Target, a translation elongation factor-like protein: MAGDITHYFPKVKAAVFKCRVPLAIGDAVWVKGRNTDFRQTVGSMQIDRRPIERAVKGQEIGLEVFKDVHEGDGIYLAKT

Starting design, a 93-residue minibinder: MSVKEIIKEIKEEYKQLPGKEIPEKEFKKIEEAKTLEEKIEALKKLSRLVNIEISFFKKKYDLNDPENKEFLERLERIAKRVKKLIKELEKLQ

Computed backbone of the complex, before any changes:
Amino acid sequence: MAGDITHYFPKVKAAVFKCRVPLAIGDAVWVKGRNTDFRQTVGSMQIDRRPIERAVKGQEIGLEVFKDVHEGDGIYLAKT
Amino acid sequence: MSVKEIIKEIKEEYKQLPGKEIPEKEFKKIEEAKTLEEKIEALKKLSRLVNIEISFFKKKYDLNDPENKEFLERLERIAKRVKKLIKELEKLQ
Repeated sequence: MAGDITHYFPKVKAAVFKCRVPLAIGDAVWVKGRNTDFRQTVGSMQIDRRPIERAVKGQEIGLEVFKDVHEGDGIYLAKT
Repeated sequence: MSVKEIIKEIKEEYKQLPGKEIPEKEFKKIEEAKTLEEKIEALKKLSRLVNIEISFFKKKYDLNDPENKEFLERLERIAKRVKKLIKELEKLQ
């Protein structure tokens, strides 16, 4: 598990979570929750006010998501 | 103006942003904090959330559009007020 979504900003389609594993631009992720089930690549990540190419364990980041998500949805690495 | 009044004003400004839910959990933690340290930590979390949204908004929206410019200006004002309050409270530690 790469993280649990704690906040979602629908206007900018950004999901916020604390990373449990490293993430990088281009990684495949699976977003899954009670009413959420889709895959996407990591295309954009922000920490505080700056874009980042890589996130490490412990960082609280914003991830751009392609579909709406909800607080409590999980993010999983799906490298295959 | 008291810390409590400043927090209430920040929350009201956040509530008035069009089409946006406020981060109720973070405001509740700020309002219910029992120590100065807890209040500072909760405010720092709010600051990080607002900053993340600002960063994405600047990337995704045309800032020449007056409606987008106003929305961003209001978010930036919230971020500045939160950061200023954090700095003021840290002086009391």

The site spans several target strands and their loops. Target F9, V12, A14 and V16 offer nonpolar surface, bordered by the polar Q46 and the charged K11, D48, R49, E60 and E64. The starting binder covers it mainly with helix 3, where I52 and F56 meet the nonpolar surface.

All structures here are computed rather than measured, as is each verdict on whether a mutation strengthens binding, weakens it or leaves it alone. Each round is built on and compared with the reference, the best design so far. Residues belong to the binder unless marked as the target's.

## Round 1: F27->Y

F27->Y, in helix 2, ranks level with the starting design, which remains the reference. Neither ring makes lasting contact with the target, so the added hydroxyl has no evident partner there.

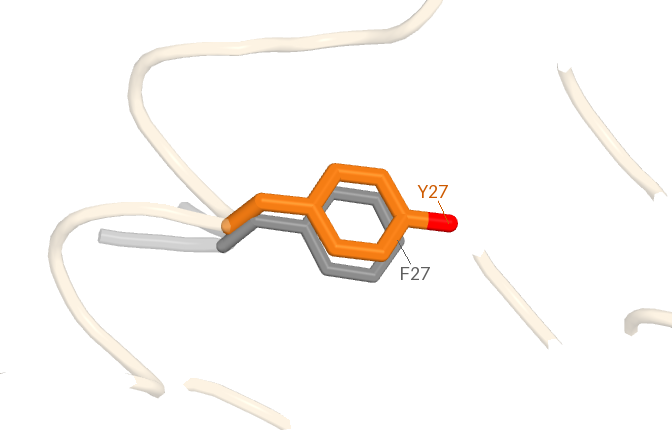
F27->Y is shown with the old side chain gray and the new one orange; target residues, blue in other close-ups, are too distant to appear. These views use one predicted model apiece and draw its polar contacts as dashes; only those that persist from model to model count as bonds in the text.

## Round 2: F56->V

F56->V, in helix 3, ranks lower and is dropped. The phenylalanine lies against target V12, A14, Q46, G62, L63 and E64. Valine is also nonpolar but no longer reaches target G62 and L63, suggesting that this surface needs a side chain large enough to span it.

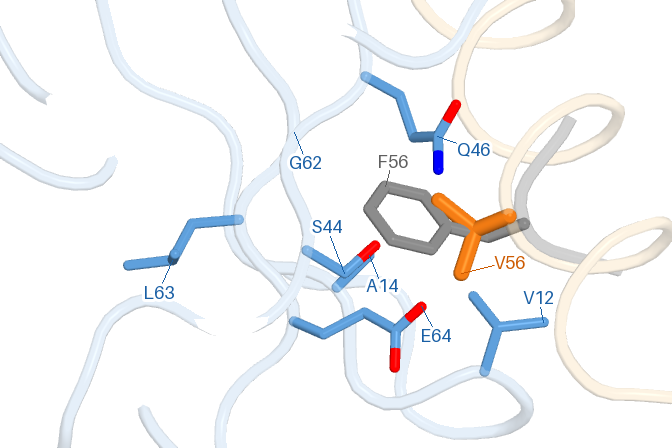
F56->V is shown with target V12, A14, Q46, G62, L63 and E64.

## Round 3: F71->L

The predicted effect of F71->L, in helix 4, is negative, so F71 stays. Both side chains touch target K11, but with leucine, F57 loses its contact with that lysine and K25 loses a hydrogen bond to the backbone of target T6. The ring may help position other binder side chains.

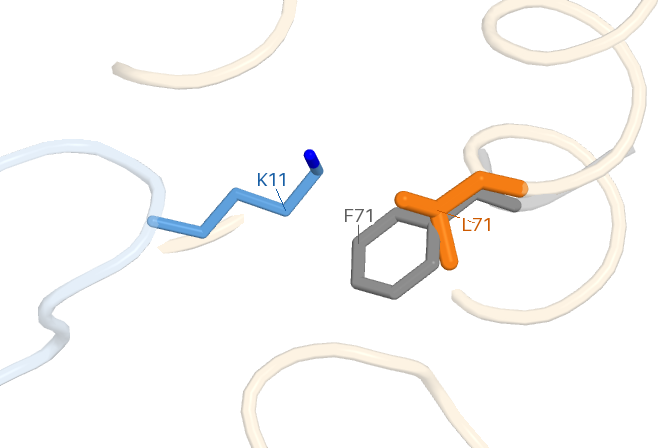
F71->L appears beside target K11.

## Round 4: N51->D

N51->D, in helix 3, is expected to hurt and is not kept. Asparagine hydrogen-bonds to both target D48 and R49. Aspartate forms a salt bridge with the arginine but brings a negative charge close to target D48. A neutral amide, able to donate and accept hydrogen bonds, probably suits these oppositely charged neighbours better.

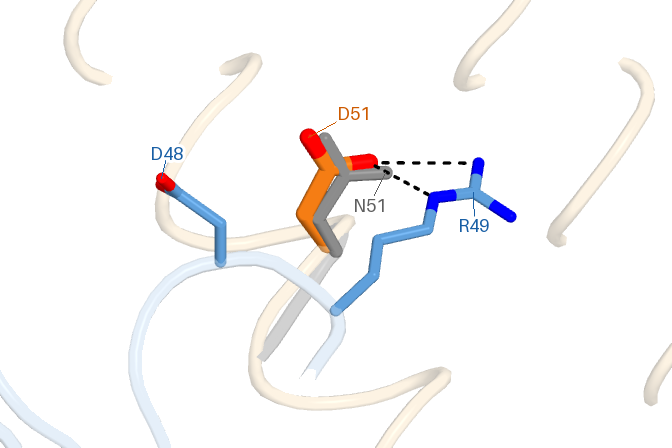
N51->D is drawn with target D48 and R49.

## Round 5: I54->K and F57->Q

Together, I54->K and F57->Q in helix 3 score below the reference and are discarded. I54 rests against target R49, whereas the like-charged lysine only grazes it, and the salt bridge from E76 to that arginine disappears. Q57 hydrogen-bonds to target K11 but gives up the ring's packing against target K11 and V12. Lost nonpolar contact is a plausible cause, though neither mutation is tested alone.

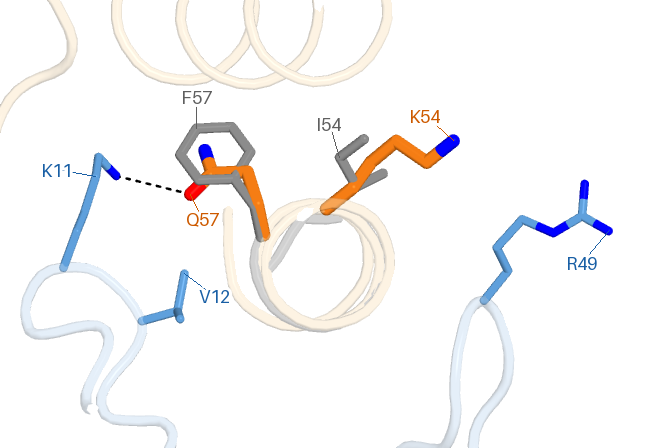
I54->K and F57->Q are shown with target K11, V12 and R49.

## Round 6: E53->Y

E53->Y, in helix 3, ranks higher and becomes the reference. Glutamate touches only target F9, while tyrosine reaches target F9, K11 and V12. P23 also comes to rest against target H7. An aromatic ring likely suits this patch, including the hydrocarbon stem of the lysine, better than a carboxylate that prefers water.

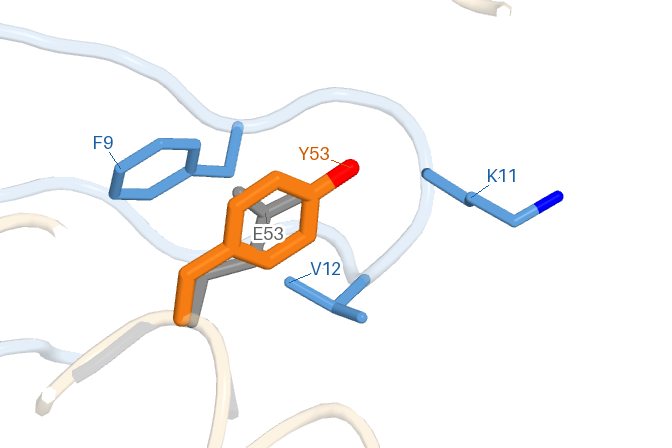
E53->Y appears with target F9, K11 and V12.

## Round 7: K15->Y

K15->Y, in helix 1, leaves the ranking essentially unchanged and is not carried forward. Neither residue engages the target steadily. Contacts appear elsewhere, between E21 and target K11 and between L49 and target F9, without a predicted benefit.

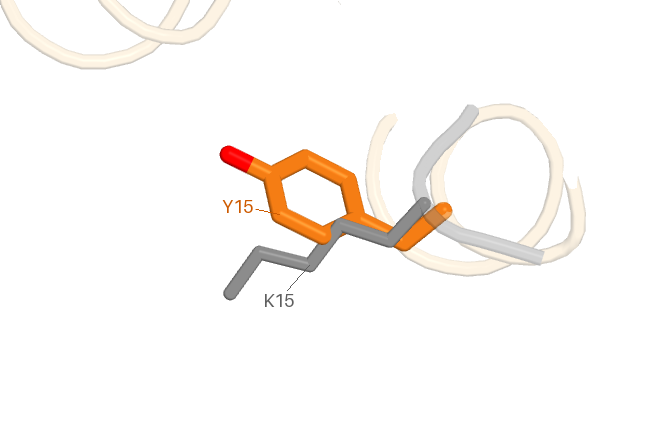
K15->Y is shown with no target residue near enough to draw.

## Round 8: P18->S and S55->G

Combining P18->S in a loop with S55->G in helix 3 brings a predicted gain, and both enter the reference. Position 18 has no stable target contact in either form. S55 hydrogen-bonds to target Q46 and touches target R49, while glycine bonds to the glutamine through its backbone. I52 now reaches target G62, and F56 reaches target S44. Removing the side chain may let the helix settle closer, but the gain cannot be assigned to either mutation alone.

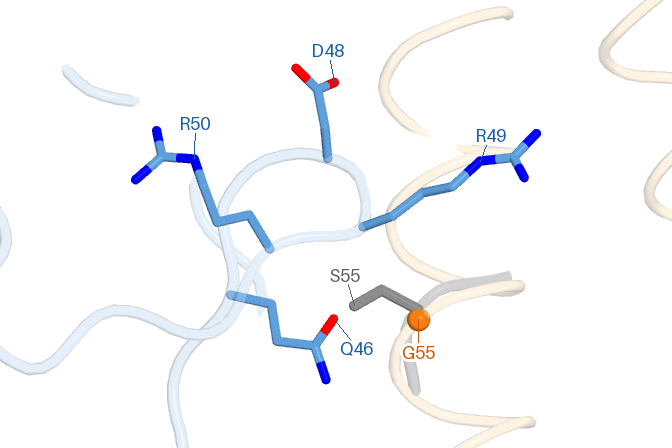
S55->G is drawn with target Q46, D48, R49 and R50.

## Round 9: A33->L

A33->L, in a loop, scores below the reference and is dropped. Neither residue has a persistent target contact. Elsewhere, K45 loses its packing and salt bridge with target E60, while L49 gains contact with target H7. The effect may be indirect, as the contacts at position 33 do not explain it.

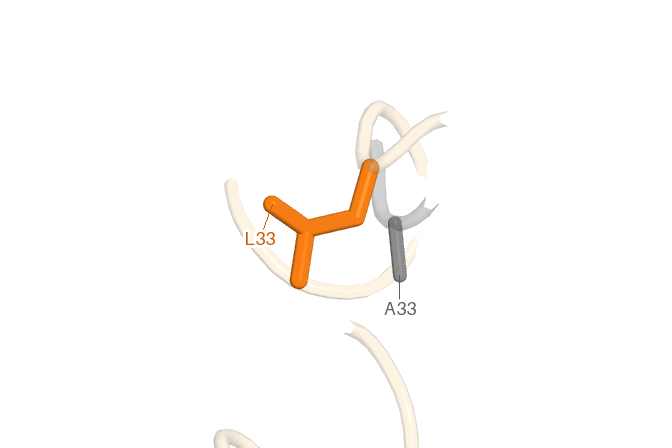
A33->L appears with no target residue in drawing range.

## Round 10: K29->R

The predicted effect of K29->R, in helix 2, is neutral, and the reference stands. The exchange preserves a positive charge at a position that makes no lasting contact with the target.

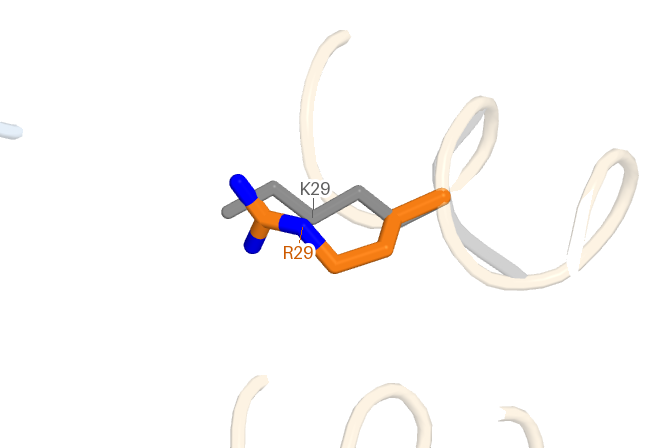
K29->R is shown without target residues, none being close enough.

## Round 11: I52->Q

A predicted loss follows I52->Q in helix 3, so isoleucine is retained. It lies against target V16, D48, I61 and G62 and shares a main-chain hydrogen bond with target D48. Glutamine bonds instead to the backbone of target E60 and G62, and leaves target V16 and I61. E21 also loses contacts with target H7, P10 and K11. The new hydrogen bonds apparently do not repay the lost nonpolar packing.

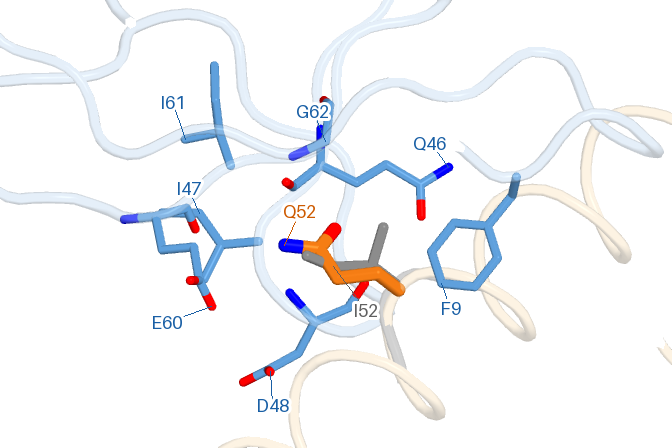
I52->Q is drawn with target residues including D48, E60, I61 and G62.

## Round 12: G55->L and K60->F

With G55->L and K60->F, both in helix 3, the design ranks far lower and is set aside. Leucine touches target Q46, R49 and R50, but the backbone hydrogen bond to target Q46 is gone. Position 60 moves from target V12 to target E64, placing a nonpolar ring against an acid. I52 loses contact with target I61, and F56 with target S44 and M45. Bulk at position 55 may hold the helix away, although either mutation could be responsible.

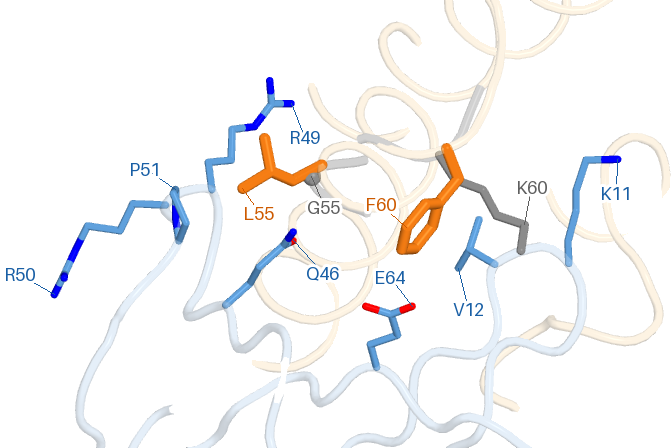
G55->L and K60->F appear with target V12, Q46, R49, R50 and E64.

## Round 13: R48->E and I52->V

The helix 3 pair R48->E and I52->V is expected to hurt, and neither is kept. Glutamate replaces a salt bridge to target E60 with a like charge nearby. Valine preserves the main-chain bond to target D48 but loses isoleucine's packing, including that against target V16 and I61. Repulsion and reduced packing are both plausible causes, and this round does not separate them.

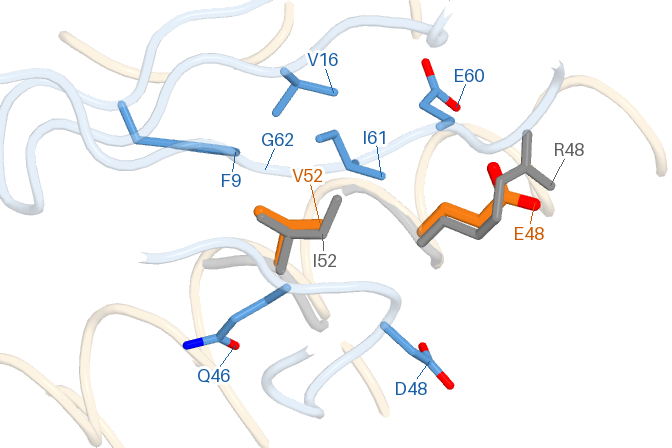
R48->E and I52->V are shown with target V16, D48, E60, I61 and G62.

## Round 14: E21->D

E21->D, in the loop before helix 2, scores above the reference and is carried forward. Aspartate keeps the backbone hydrogen bond to target H7 and the contacts with target F9 and P10, but gives up those with target K11. The shorter, less flexible side chain may fit this edge more easily, though no new contact accounts for the gain.

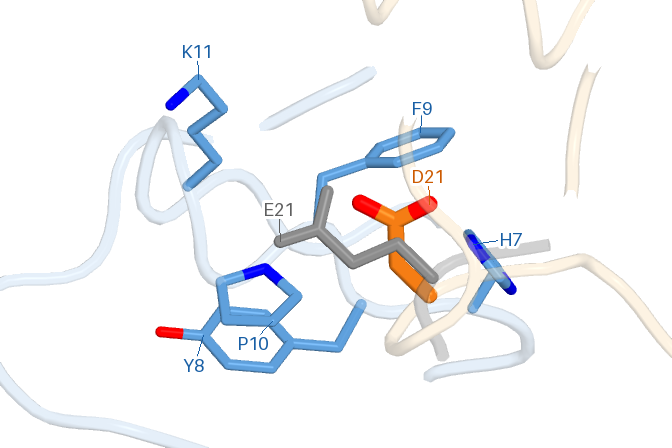
E21->D is drawn alongside target H7, Y8, F9, P10 and K11.

## Round 15: I52->W

I52->W, in helix 3, ranks about even with the reference, which keeps I52. Tryptophan retains contact with target V16 and I61 and extends to target Q46, E60 and G62. It hydrogen-bonds to the backbone of target Q46, but the main-chain bond to target D48 is lost, as are the contacts of N51 with that aspartate. The gains and losses appear to cancel.

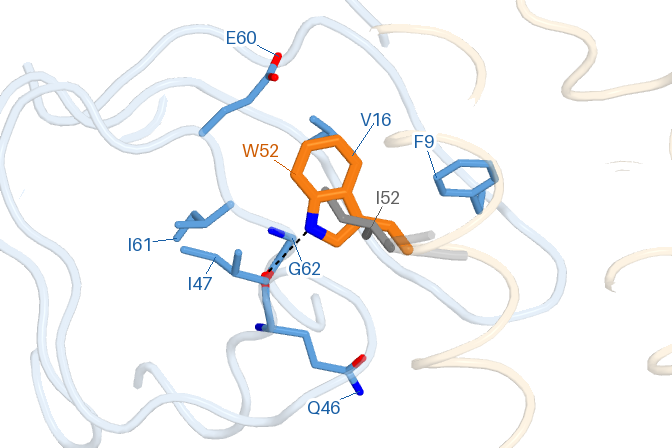
I52->W appears with target V16, Q46, E60, I61 and G62.

## Round 16: L36->I

L36->I, in helix 3, is expected neither to help nor to hurt and is not adopted. It exchanges similar nonpolar side chains, and neither holds a contact with the target.

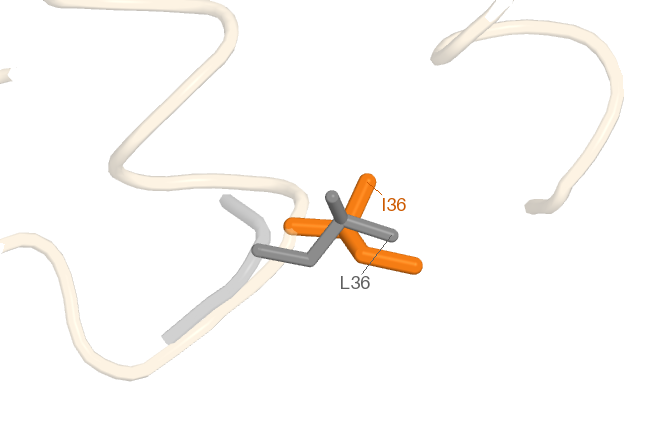
L36->I is shown with no target residue close enough to include.

## Round 17: F56->W and F71->I

F56->W in helix 3 and F71->I in helix 4 together give a large predicted loss, and both phenylalanines stay. Tryptophan touches the same target residues as F56 and adds a backbone hydrogen bond to target Q46, while I71 loses contact with target K11. K20 and D21 now meet that lysine, and D21 and P23 let go of target H7. The loss at position 71 echoes round 3, but the larger ring at 56 may also contribute, and the contacts do not clearly explain the size of the drop.

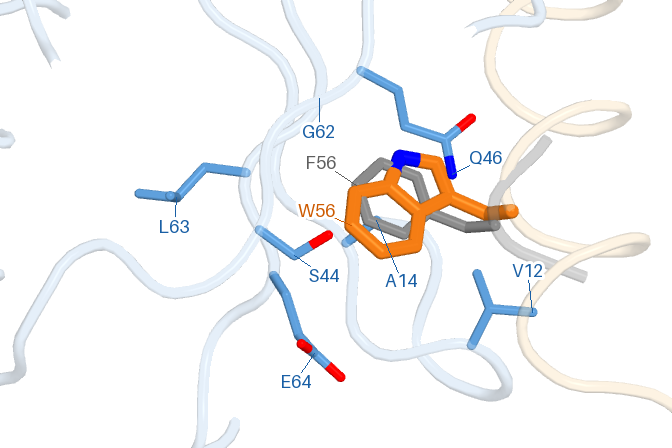
F56->W is drawn with target V12, A14, S44, Q46, G62, L63 and E64.

## Round 18: R48->A

R48->A, in helix 3, scores on a par with the reference, which keeps R48. Alanine gives up the salt bridge to target E60 and only brushes target D48. The bridge therefore seems dispensable, so the loss in round 13 more likely reflects the added negative charge, the smaller residue at 52, or both.

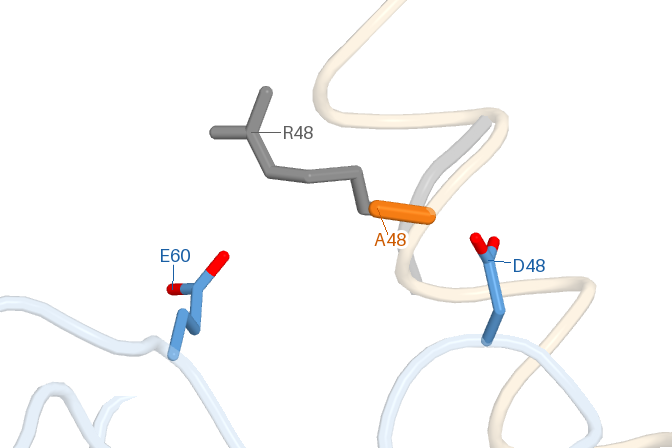
R48->A appears with target D48 and E60.

## The final design

The best design comes from round 14 and carries P18->S, E21->D, E53->Y and S55->G. It ranks far higher than the starting design, and its interface is predicted with confidence.

Final sequence: MSVKEIIKEIKEEYKQLSGKDIPEKEFKKIEEAKTLEEKIEALKKLSRLVNIYIGFFKKKYDLNDPENKEFLERLERIAKRVKKLIKELEKLQ

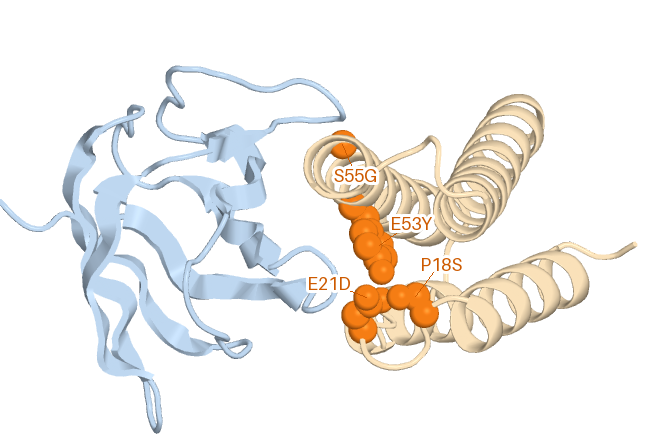
The final complex is shown with the target pale blue, the binder pale orange and the side chains that differ from the start as orange spheres.

## What the target wants from a binder

The predictions favor an interface carried by helix 3, with substantial nonpolar side chains against the target's strands. Phenylalanine is the best-supported choice at 56, where valine appears too small. Position 52 accepts isoleucine or tryptophan, both of which reach target V16 and I61. Around target F9, K11 and V12, aromatic rings are favored: tyrosine at 53, phenylalanine at 71 and, on evidence from paired mutations only, phenylalanine at 57.

Among the polar contacts, the predictions favor neutral asparagine at 51, beside target D48 and R49, and aspartate over glutamate at loop position 21. Glycine appears to suit position 55, opposite target Q46, although that position is never changed alone. The salt bridge from position 48 seems optional.

The changes to avoid are shrinking F56 or F71, putting a polar side chain such as glutamine at 52, and placing an acid beside target D48. Bulk at 55 and an acid near target E60 are also suspect, with less certainty. Single mutations away from the interface bring no predicted gain, and A33->L shows that they can carry a predicted cost.